The target is a bacterial HTH arsR-type domain-containing protein.

Target sequence: MDLATKIFKAVANERRVKIIRMFGKKDEMTVNNIADELNLSLPSVSKHLLKLENVGLLKKRQTSKWIYYSLNLDKNKRINFAILKICKESR

Starting minibinder sequence: QEEYIPFYKEEEDDDGNKKLVQIVNLPLLPEVRDAFAFVFNKAIKNGKPATVTFEVDGKKVTISYDGSTLTVSADGKTVTLSDNQ

Co-folded model of the target and the binder:
């Protein structure tokens, strides 16, 4: 299965699209931030974030206390960048 | 700098071997991107399935999204994508 198909499978879930839409360009969020905002369980959000990070739509930064997620805005990954724009309604 | 979105499904031959078969290969053109954005936005906004049919290179393409499953059809071939979540 190629990368583009994996990315579309990851965004074929409305909860994951809603998660992507929560992020601004510079925003970082924890699992708790997202779970509170969407009224979803921590395990559910954690699984969604991992799936998005695994296909390169999100990136993570770990500190001693927290894991922070953010959009992966690498324009050199043109398919990833295009799919992020699709999810955020960037017409 | 045209890029394509290939959609594959996994098939099993008579010997139990798995292979990927390309079902449809969509160019990543503005109209294709707009179609995906439309169905994602409509389905999420309305909480209901959304479908769009458009034409690319003289071929009819249909895209459906219901919030859990993405379906892409072209040339009588269909790919269904979900992670069962």
């Amino acid at each position: 299965m190629d990368l583009a198909t994996k990315i579309f499978k990851a965004v074929a879930n409305e909860r994951r699209v809603k998660i992507i839409r929560m992020f601004g360009k510079k925003d970082e969020m924890t699992v708790n931030n997202i779970a509170d905002e969407l009224n979803l369980s921590l395990p559910s959000v954690s699984k969604h974030l991992l799936k998005l990070e695994n296909v390169g739509l999100l990136k993570k930064r770990q500190t001693s206390k927290w894991i922070y997620y953010s959009l992966n805005l690498d324009k050199n990954k043109r398919i990833n960048f295009a799919i992020l724009k699709i999810c955020k309604e960037s017409r | 700098q045209e890029e394509y979105i290939p959609f594959y499904k996994e098939e099993e031959d008579d010997d139990g071997n798995k292979k990927l078969v390309q079902i449809v290969n969509l160019p990543l053109l503005p109209e294709v991107r707009d179609a995906f954005a439309f169905v994602f936005n409509k389905a999420i906004k309305n909480g209901k399935p959304a479908t769009v049919t458009f034409e690319v290179d003289g071929k009819k393409v249909t895209i459906s999204y219901d919030g859990s499953t993405l379906t892409v059809s072209a040339d009588g071939k269909t790919v269904t994508l979900s992670d069962n979540q």

Every structure here was predicted, and every statement about binding was inferred from those predictions rather than measured.

The first mutant combined Glu3Ala, Tyr4Trp, Leu20Phe and Phe36Leu, and gave a predicted loss against the starting design, the initial baseline. Binder Glu3 had formed a salt bridge with target Arg78, and Phe36, in the binder's helix, had rested against target Phe8 and Ile86. Alanine cannot pair with a charge and leucine fills less space, so either may have mattered, whereas binder positions 4 and 20 had only grazed the target. The mutant could not be placed reliably, leaving its new contacts unknown.

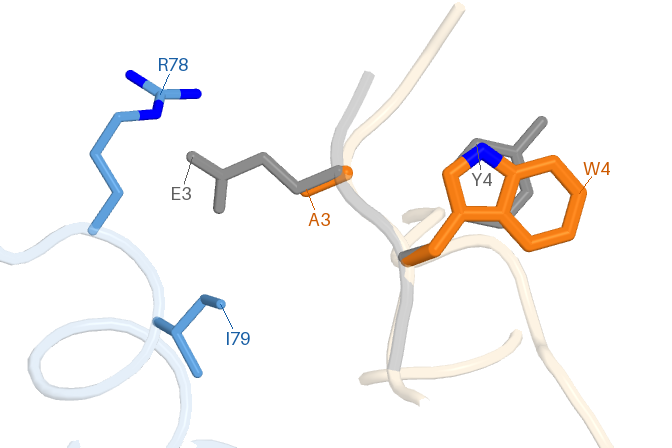
Glu3Ala and Tyr4Trp are overlaid on the baseline pose near target Arg78 and Ile79, with old side chains gray, new ones orange and target residues blue. Dashes in these pictures mark polar contacts in a single prediction; a bond that most other predictions lack is treated as absent in the text.

Gln1Glu with Thr69Asn was predicted to impair binding. Both sat in binder loops, where Gln1 had no lasting contact and Thr69 only brushed target Ala12. No dependable pose emerged, and such marginal contacts did not explain why.

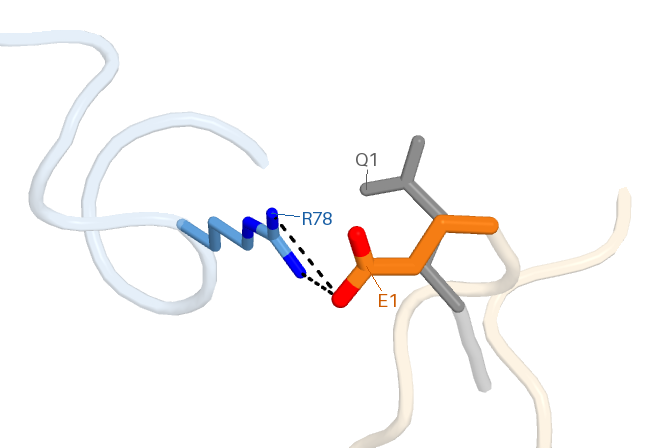
Gln1Glu is shown with target Arg78.

For Phe7His, Asn41Lys and Gly67Arg, the predicted effect was negative, and the binding mode was unresolved. Phe7, on the binder's first strand, had leaned on target Phe8, while helical Asn41 lay at the fringe of target Arg21 and Glu89. The backbone of binder Gly67 had hydrogen-bonded to that of target Glu14. Glycine permits loop shapes that other residues strain to adopt, so arginine may have disturbed this bond, though its effect was not isolated.

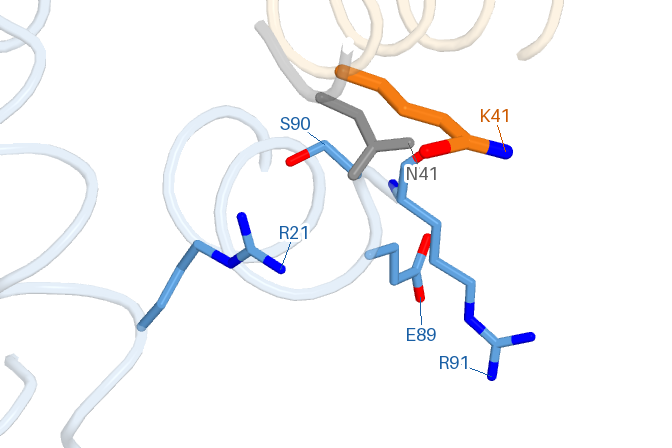
Asn41Lys is shown among target Arg21, Glu89, Ser90 and Arg91.

Predicted binding was weaker with Gln1Glu, Asn41Lys and Ser82Pro, again without a trustworthy pose. Binder Ser82 had only skimmed target Lys9, but it lay between Leu81, which contacted target Thr5, Phe8 and Lys9, and Asp83, which paired with target Arg16 and Lys51. Proline could have bent this stretch, although both accompanying mutations had already appeared in other predicted losses.

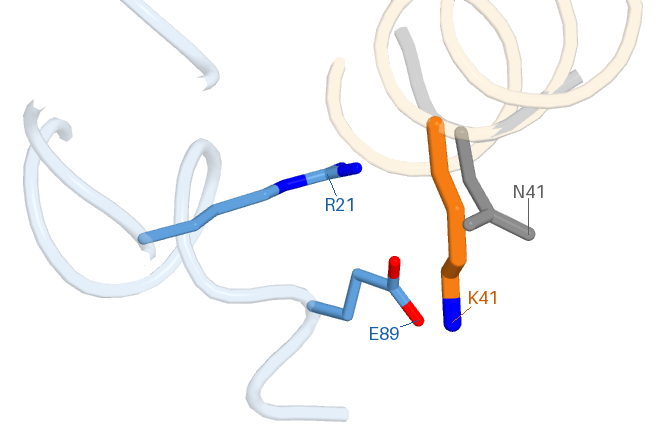
Asn41Lys is overlaid on the baseline pose beside target Arg21 and Glu89.

Arg33Glu and Tyr65Phe produced a large predicted gain and were carried into a new baseline. In the binder's helix, Arg33 had lain against target Ile86. Glutamate kept that contact and added a salt bridge to target Lys85, putting an opposite charge where a like one had been. On the fourth strand, binder Tyr65 had contacted target Ala12 and hydrogen-bonded to the backbone of target Glu14. Phenylalanine, lacking the hydroxyl, gave up the bond but settled against both Ala12 and Asn13.

Elsewhere, binder Pro6 met target Ala4, binder Gln85 gained a backbone hydrogen bond to target Lys9, and the bridge from binder Glu3 to target Arg78 disappeared. Better charge matching and a snugger ring were both plausible explanations, and this pairing could not separate them.

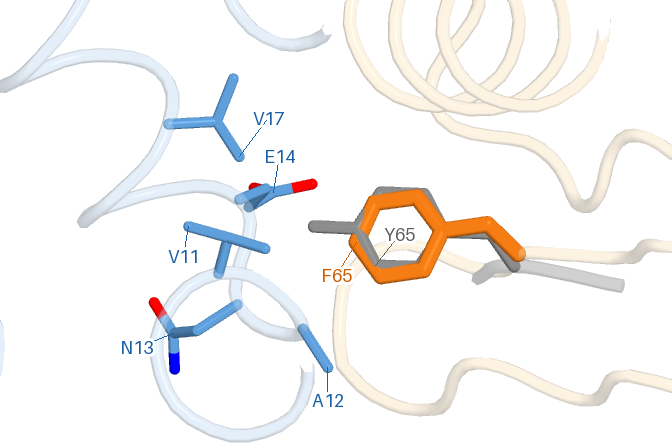
Tyr65Phe is shown against target Val11, Ala12, Asn13, Glu14 and Val17.

The combination of Glu12Lys, Glu31Lys, Ser68Lys and Thr69Ser was predicted to improve binding, and all four entered the baseline. Binder positions 12, on the first strand, and 31, in the helix, had no persistent target contact before or after. Loop positions 68 and 69 still just brushed target Ala12, and 68 lost its faint touch on target Asn13. The binder became less negatively charged, but no new contact accounted for the gain.

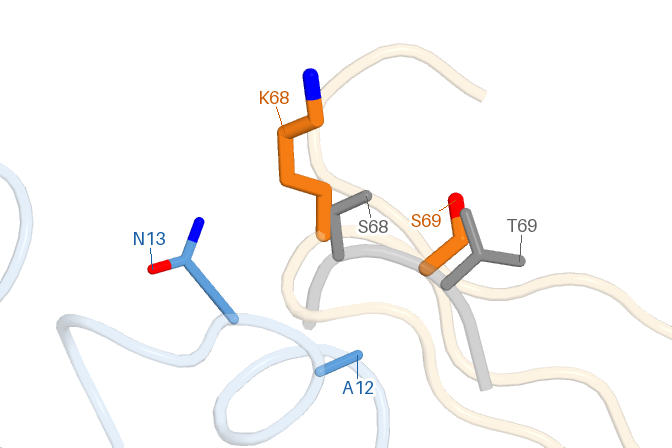
Ser68Lys and Thr69Ser are shown near target Ala12 and Asn13.

A large predicted loss followed Glu33Arg and Phe40Pro, which left no credible pose. The reversion removed the acidic partner of target Lys85, and proline replaced a binder ring that had covered target Val11 and Ile86. Proline also lacks the backbone hydrogen that a helix needs for its internal bonding. Since the starting design had docked with Arg33, proline was the likelier reason for the missing pose.

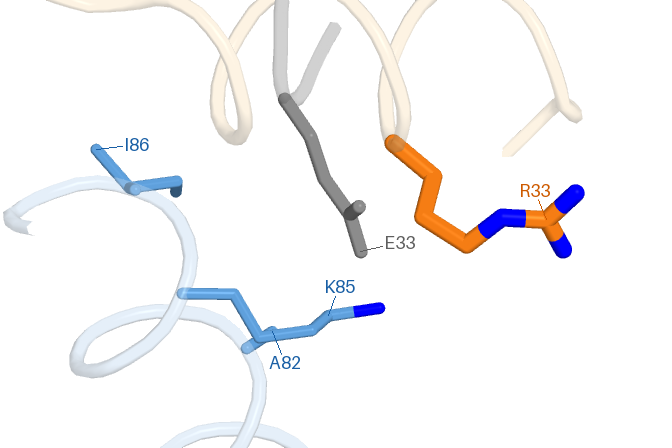
Glu33Arg is overlaid on the baseline pose near target Ala82, Lys85 and Ile86.

Ile5Met, Tyr8Asn, Leu28Gln and Phe40Trp were predicted to impair binding severely. All four altered binder side chains that had lain against the target: Ile5 on Phe8, Tyr8 on Asp2, Leu28 on Ala82, and Phe40 on Val11 and Ile86. Glutamine brought a polar group to a nonpolar patch, and tryptophan may have been too bulky. With the complex unresolved, no single cause could be identified.

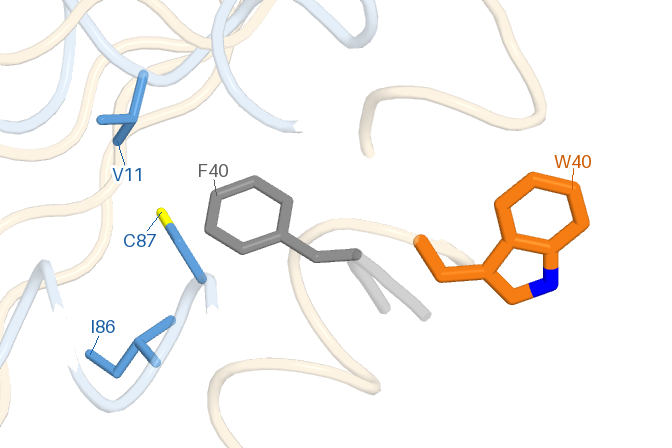
Phe40Trp is overlaid on the baseline pose beside target Val11, Ile86 and Cys87.

With Leu28Val, Ala37Leu and Phe65Met, the predicted effect was strongly negative and the docking uncertain. Every replacement was hydrophobic, which suggested that shape mattered too. Valine shortened the binder's reach toward target Ala82, leucine added bulk where Ala37 had nestled against target Ile86, and flexible methionine replaced the flat ring lying along target Ala12, Asn13 and Glu14.

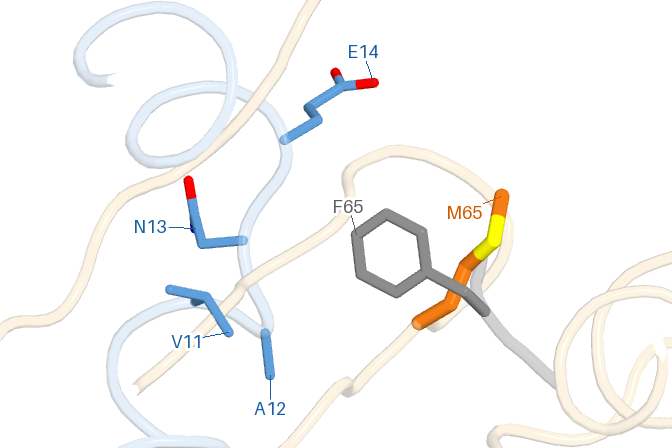
Phe65Met is overlaid on the baseline pose by target Val11, Ala12, Asn13 and Glu14.

Glu2Ile, Lys9Ala and Asp15Asn brought a predicted gain and became part of the baseline. None of these binder positions, in loops and the first strand, held a stable target contact in either form. Other residues rearranged, however. Binder Ile5 picked up target Ala4, binder Pro6 moved from Ala4 to target Asp2, and binder Leu28 reached target Ile79. Meanwhile, binder Glu3 and Phe7 let go of target Arg78 and Phe8, respectively. Any benefit was probably indirect, perhaps through the seating of the first strand.

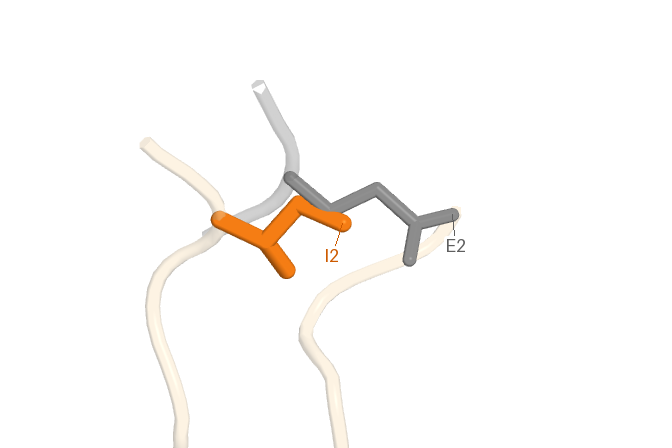
Glu2Ile is shown with no target residue close enough to be drawn.

Pro6Gln with Phe7Gln made predicted binding much weaker, and no convincing complex formed. Binder Pro6 had rested on target Asp2 and made a backbone hydrogen bond to target Thr5. Glutamine could in principle make the same bond, but proline's rigidity may have held the strand in position for it. Binder Phe7 no longer had a regular target contact, though it could still have supported the binder's fold.

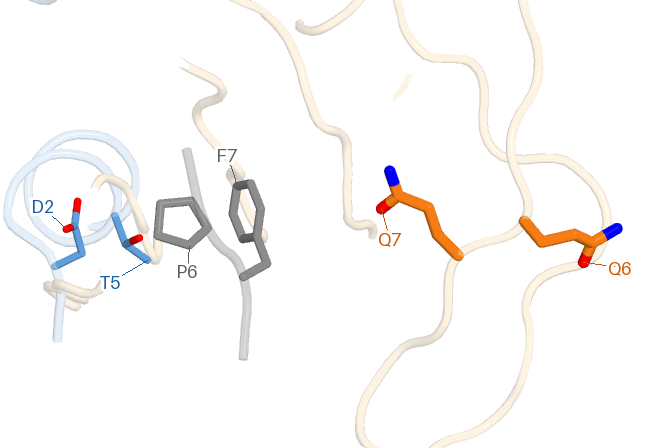
Pro6Gln and Phe7Gln are overlaid on the baseline pose near target Asp2 and Thr5.

The predicted effect of Gln1Asp, Glu33Leu, Ala37Glu and Asn41Lys was sharply negative. Binder position 1 remained at the edge of target Arg78, but the helix changed substantially. Leu33 contacted target Ala82 and Ile86 at the expense of the Lys85 salt bridge. Glu37 exchanged alanine's contact with target Ile86 for a place beside target Glu89, where the like charges would be expected to repel.

In this baseline, binder Asn41 had hydrogen-bonded to target Arg21 and Ser90 and to the backbone of Lys88 and Ser90. Lysine merely lay against Ser90. Asparagine's short amide both donates and accepts hydrogen bonds, which probably suited this site better than a long, positive side chain that only donates.

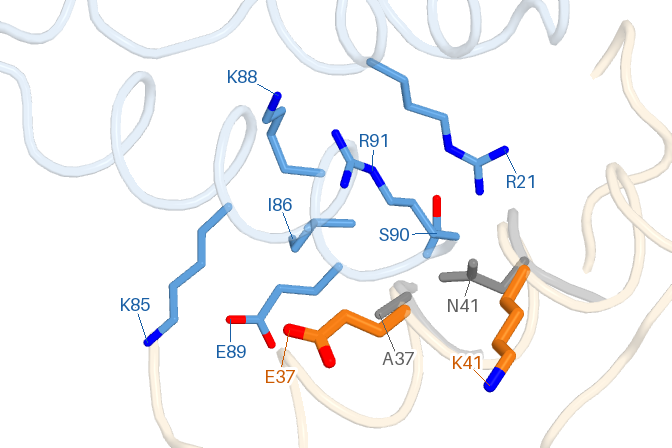
Asn41Lys and Ala37Glu are shown among target Arg21, Ile86, Lys88, Glu89 and Ser90.

Leu28Phe and Phe40Leu resulted in a predicted loss. The larger residue in the binder's loop kept target Ala82 and traded Ile79 for Phe8 and Ile86, while the smaller Leu40 hardly reached target Val11 and Ile86. Binder Glu3 regained its bridge to target Arg78, but binder Glu33 lost target Lys85, and binder Asn41 lost its bonds to the target backbone. Moving the ring from one position to the other may have shifted the helix and loosened its polar contacts.

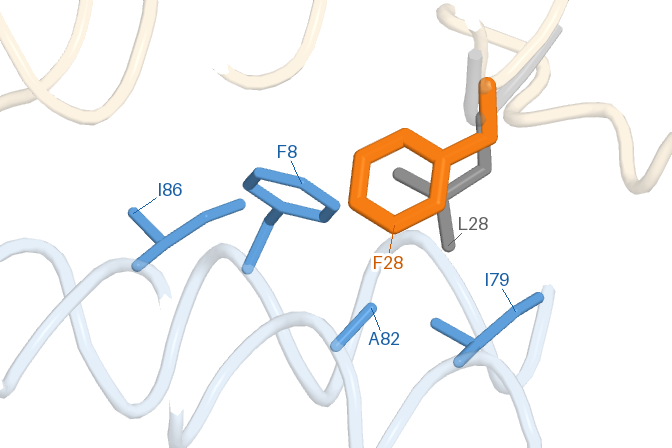
Leu28Phe is shown with target Phe8, Ile79, Ala82 and Ile86.

Phe36Met, Leu81Arg and Asp83Phe were predicted to impair binding greatly, and their pose could not be established. Methionine removed the binder's ring from target Phe8 and Ile86. On the sixth strand, arginine placed a positive charge where Leu81 had touched target Lys9, and phenylalanine could not replace the salt bridge from binder Asp83 to target Arg16. Any of these could have contributed.

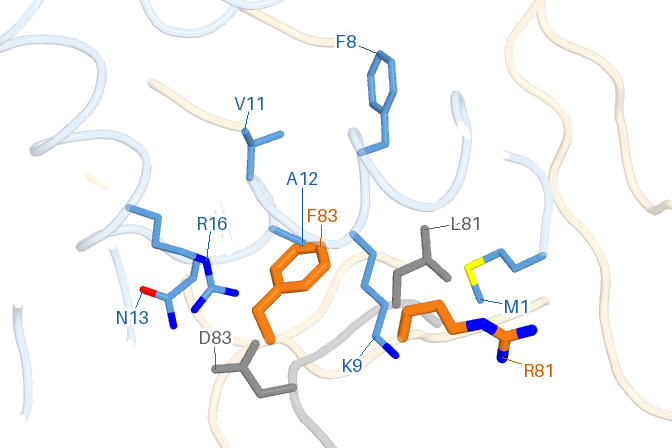
Asp83Phe and Leu81Arg are overlaid on the baseline pose near target Phe8, Lys9, Asn13 and Arg16.

For Pro6Asn and Phe7Tyr, predicted binding was far weaker, with no reliable placement. Binder position 7 stayed aromatic this time, which pointed more toward the loss of Pro6 and its fit against target Asp2 and Thr5. That remained an inference, because the proline was never changed alone.

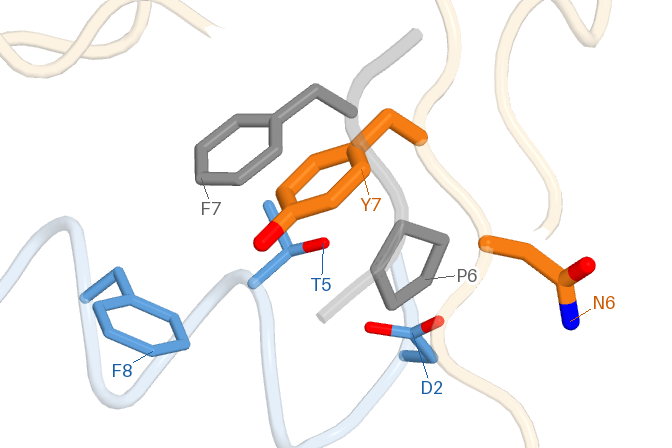
Pro6Asn and Phe7Tyr are shown with target Asp2, Thr5 and Phe8.

Tyr4Phe, Asn41Asp, Phe65Leu and Asp83Glu gave a large predicted loss. Binder position 4 stayed peripheral. Binder Asp41 formed a salt bridge with target Arg21 and bonded to the backbone of target Arg91, but lacked asparagine's bonds to Lys88 and Ser90. Binder Leu65 kept target Ala12 and lost Asn13. Binder Glu83 retained target Arg16 while adding a bridge to Lys51 and a hydrogen bond to Asn13, and binder Asp34 paired with target Arg91. The extra charge pairs apparently did not make up for what was lost, perhaps the amide at 41 or the ring at 65.

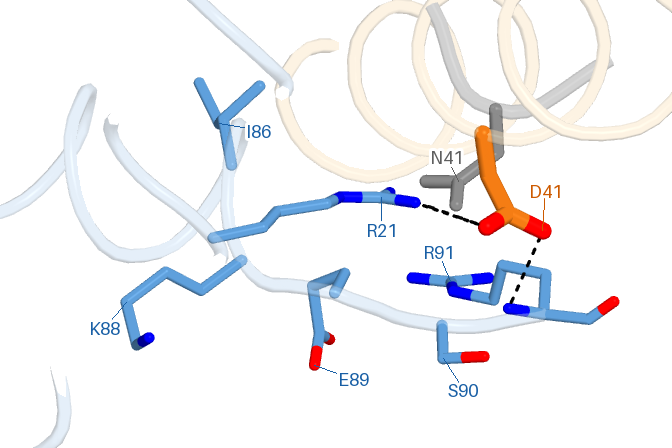
Asn41Asp is shown among target Arg21, Lys88, Glu89, Ser90 and Arg91.

The best design overall carried Glu2Ile, Lys9Ala, Glu12Lys, Asp15Asn, Glu31Lys, Arg33Glu, Tyr65Phe, Ser68Lys and Thr69Ser. Its predicted binding was much stronger than that of the starting design, and its interface was modelled with confidence.

Final sequence: QIEYIPFYAEEKDDNGNKKLVQIVNLPLLPKVEDAFAFVFNKAIKNGKPATVTFEVDGKKVTISFDGKSLTVSADGKTVTLSDNQ

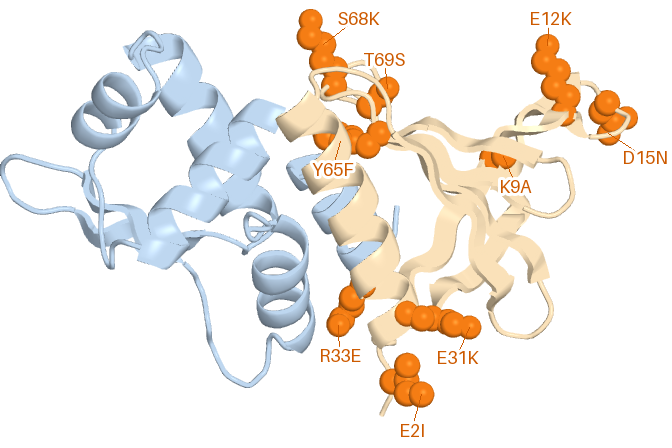
The whole final complex is shown with the target pale blue, the binder pale orange and side chains that differ from the start as orange spheres.

Because mutations always came in groups, the preferences at individual positions remained inferences. The predictions favored a closely fitted nonpolar core, with binder Phe36 and Phe40 over target Phe8, Val11 and Ile86, a small Ala37 against Ile86, and Leu28 on target Ile79 and Ala82. Around it, they favored binder Ile5 and a rigid Pro6 along the start of the target chain, Ile44 on target Glu14 and Val17, and Leu81 on target Lys9. They also favored a phenylalanine at binder position 65 against target Ala12 and Asn13, with Gly67 bonding to the Glu14 backbone.

Among polar contacts, the predictions favored acids at binder positions 33 and 83, facing target Lys85 and Arg16, and a neutral amide at 41 between target Arg21 and Lys88 to Ser90. They disfavored mutants that resized the core side chains, put proline in the helix, replaced Pro6, charged position 41, or brought like charges near target Glu89 or Lys9. Additional salt bridges were no guarantee of a predicted gain when packing and hydrogen bonds were lost alongside them.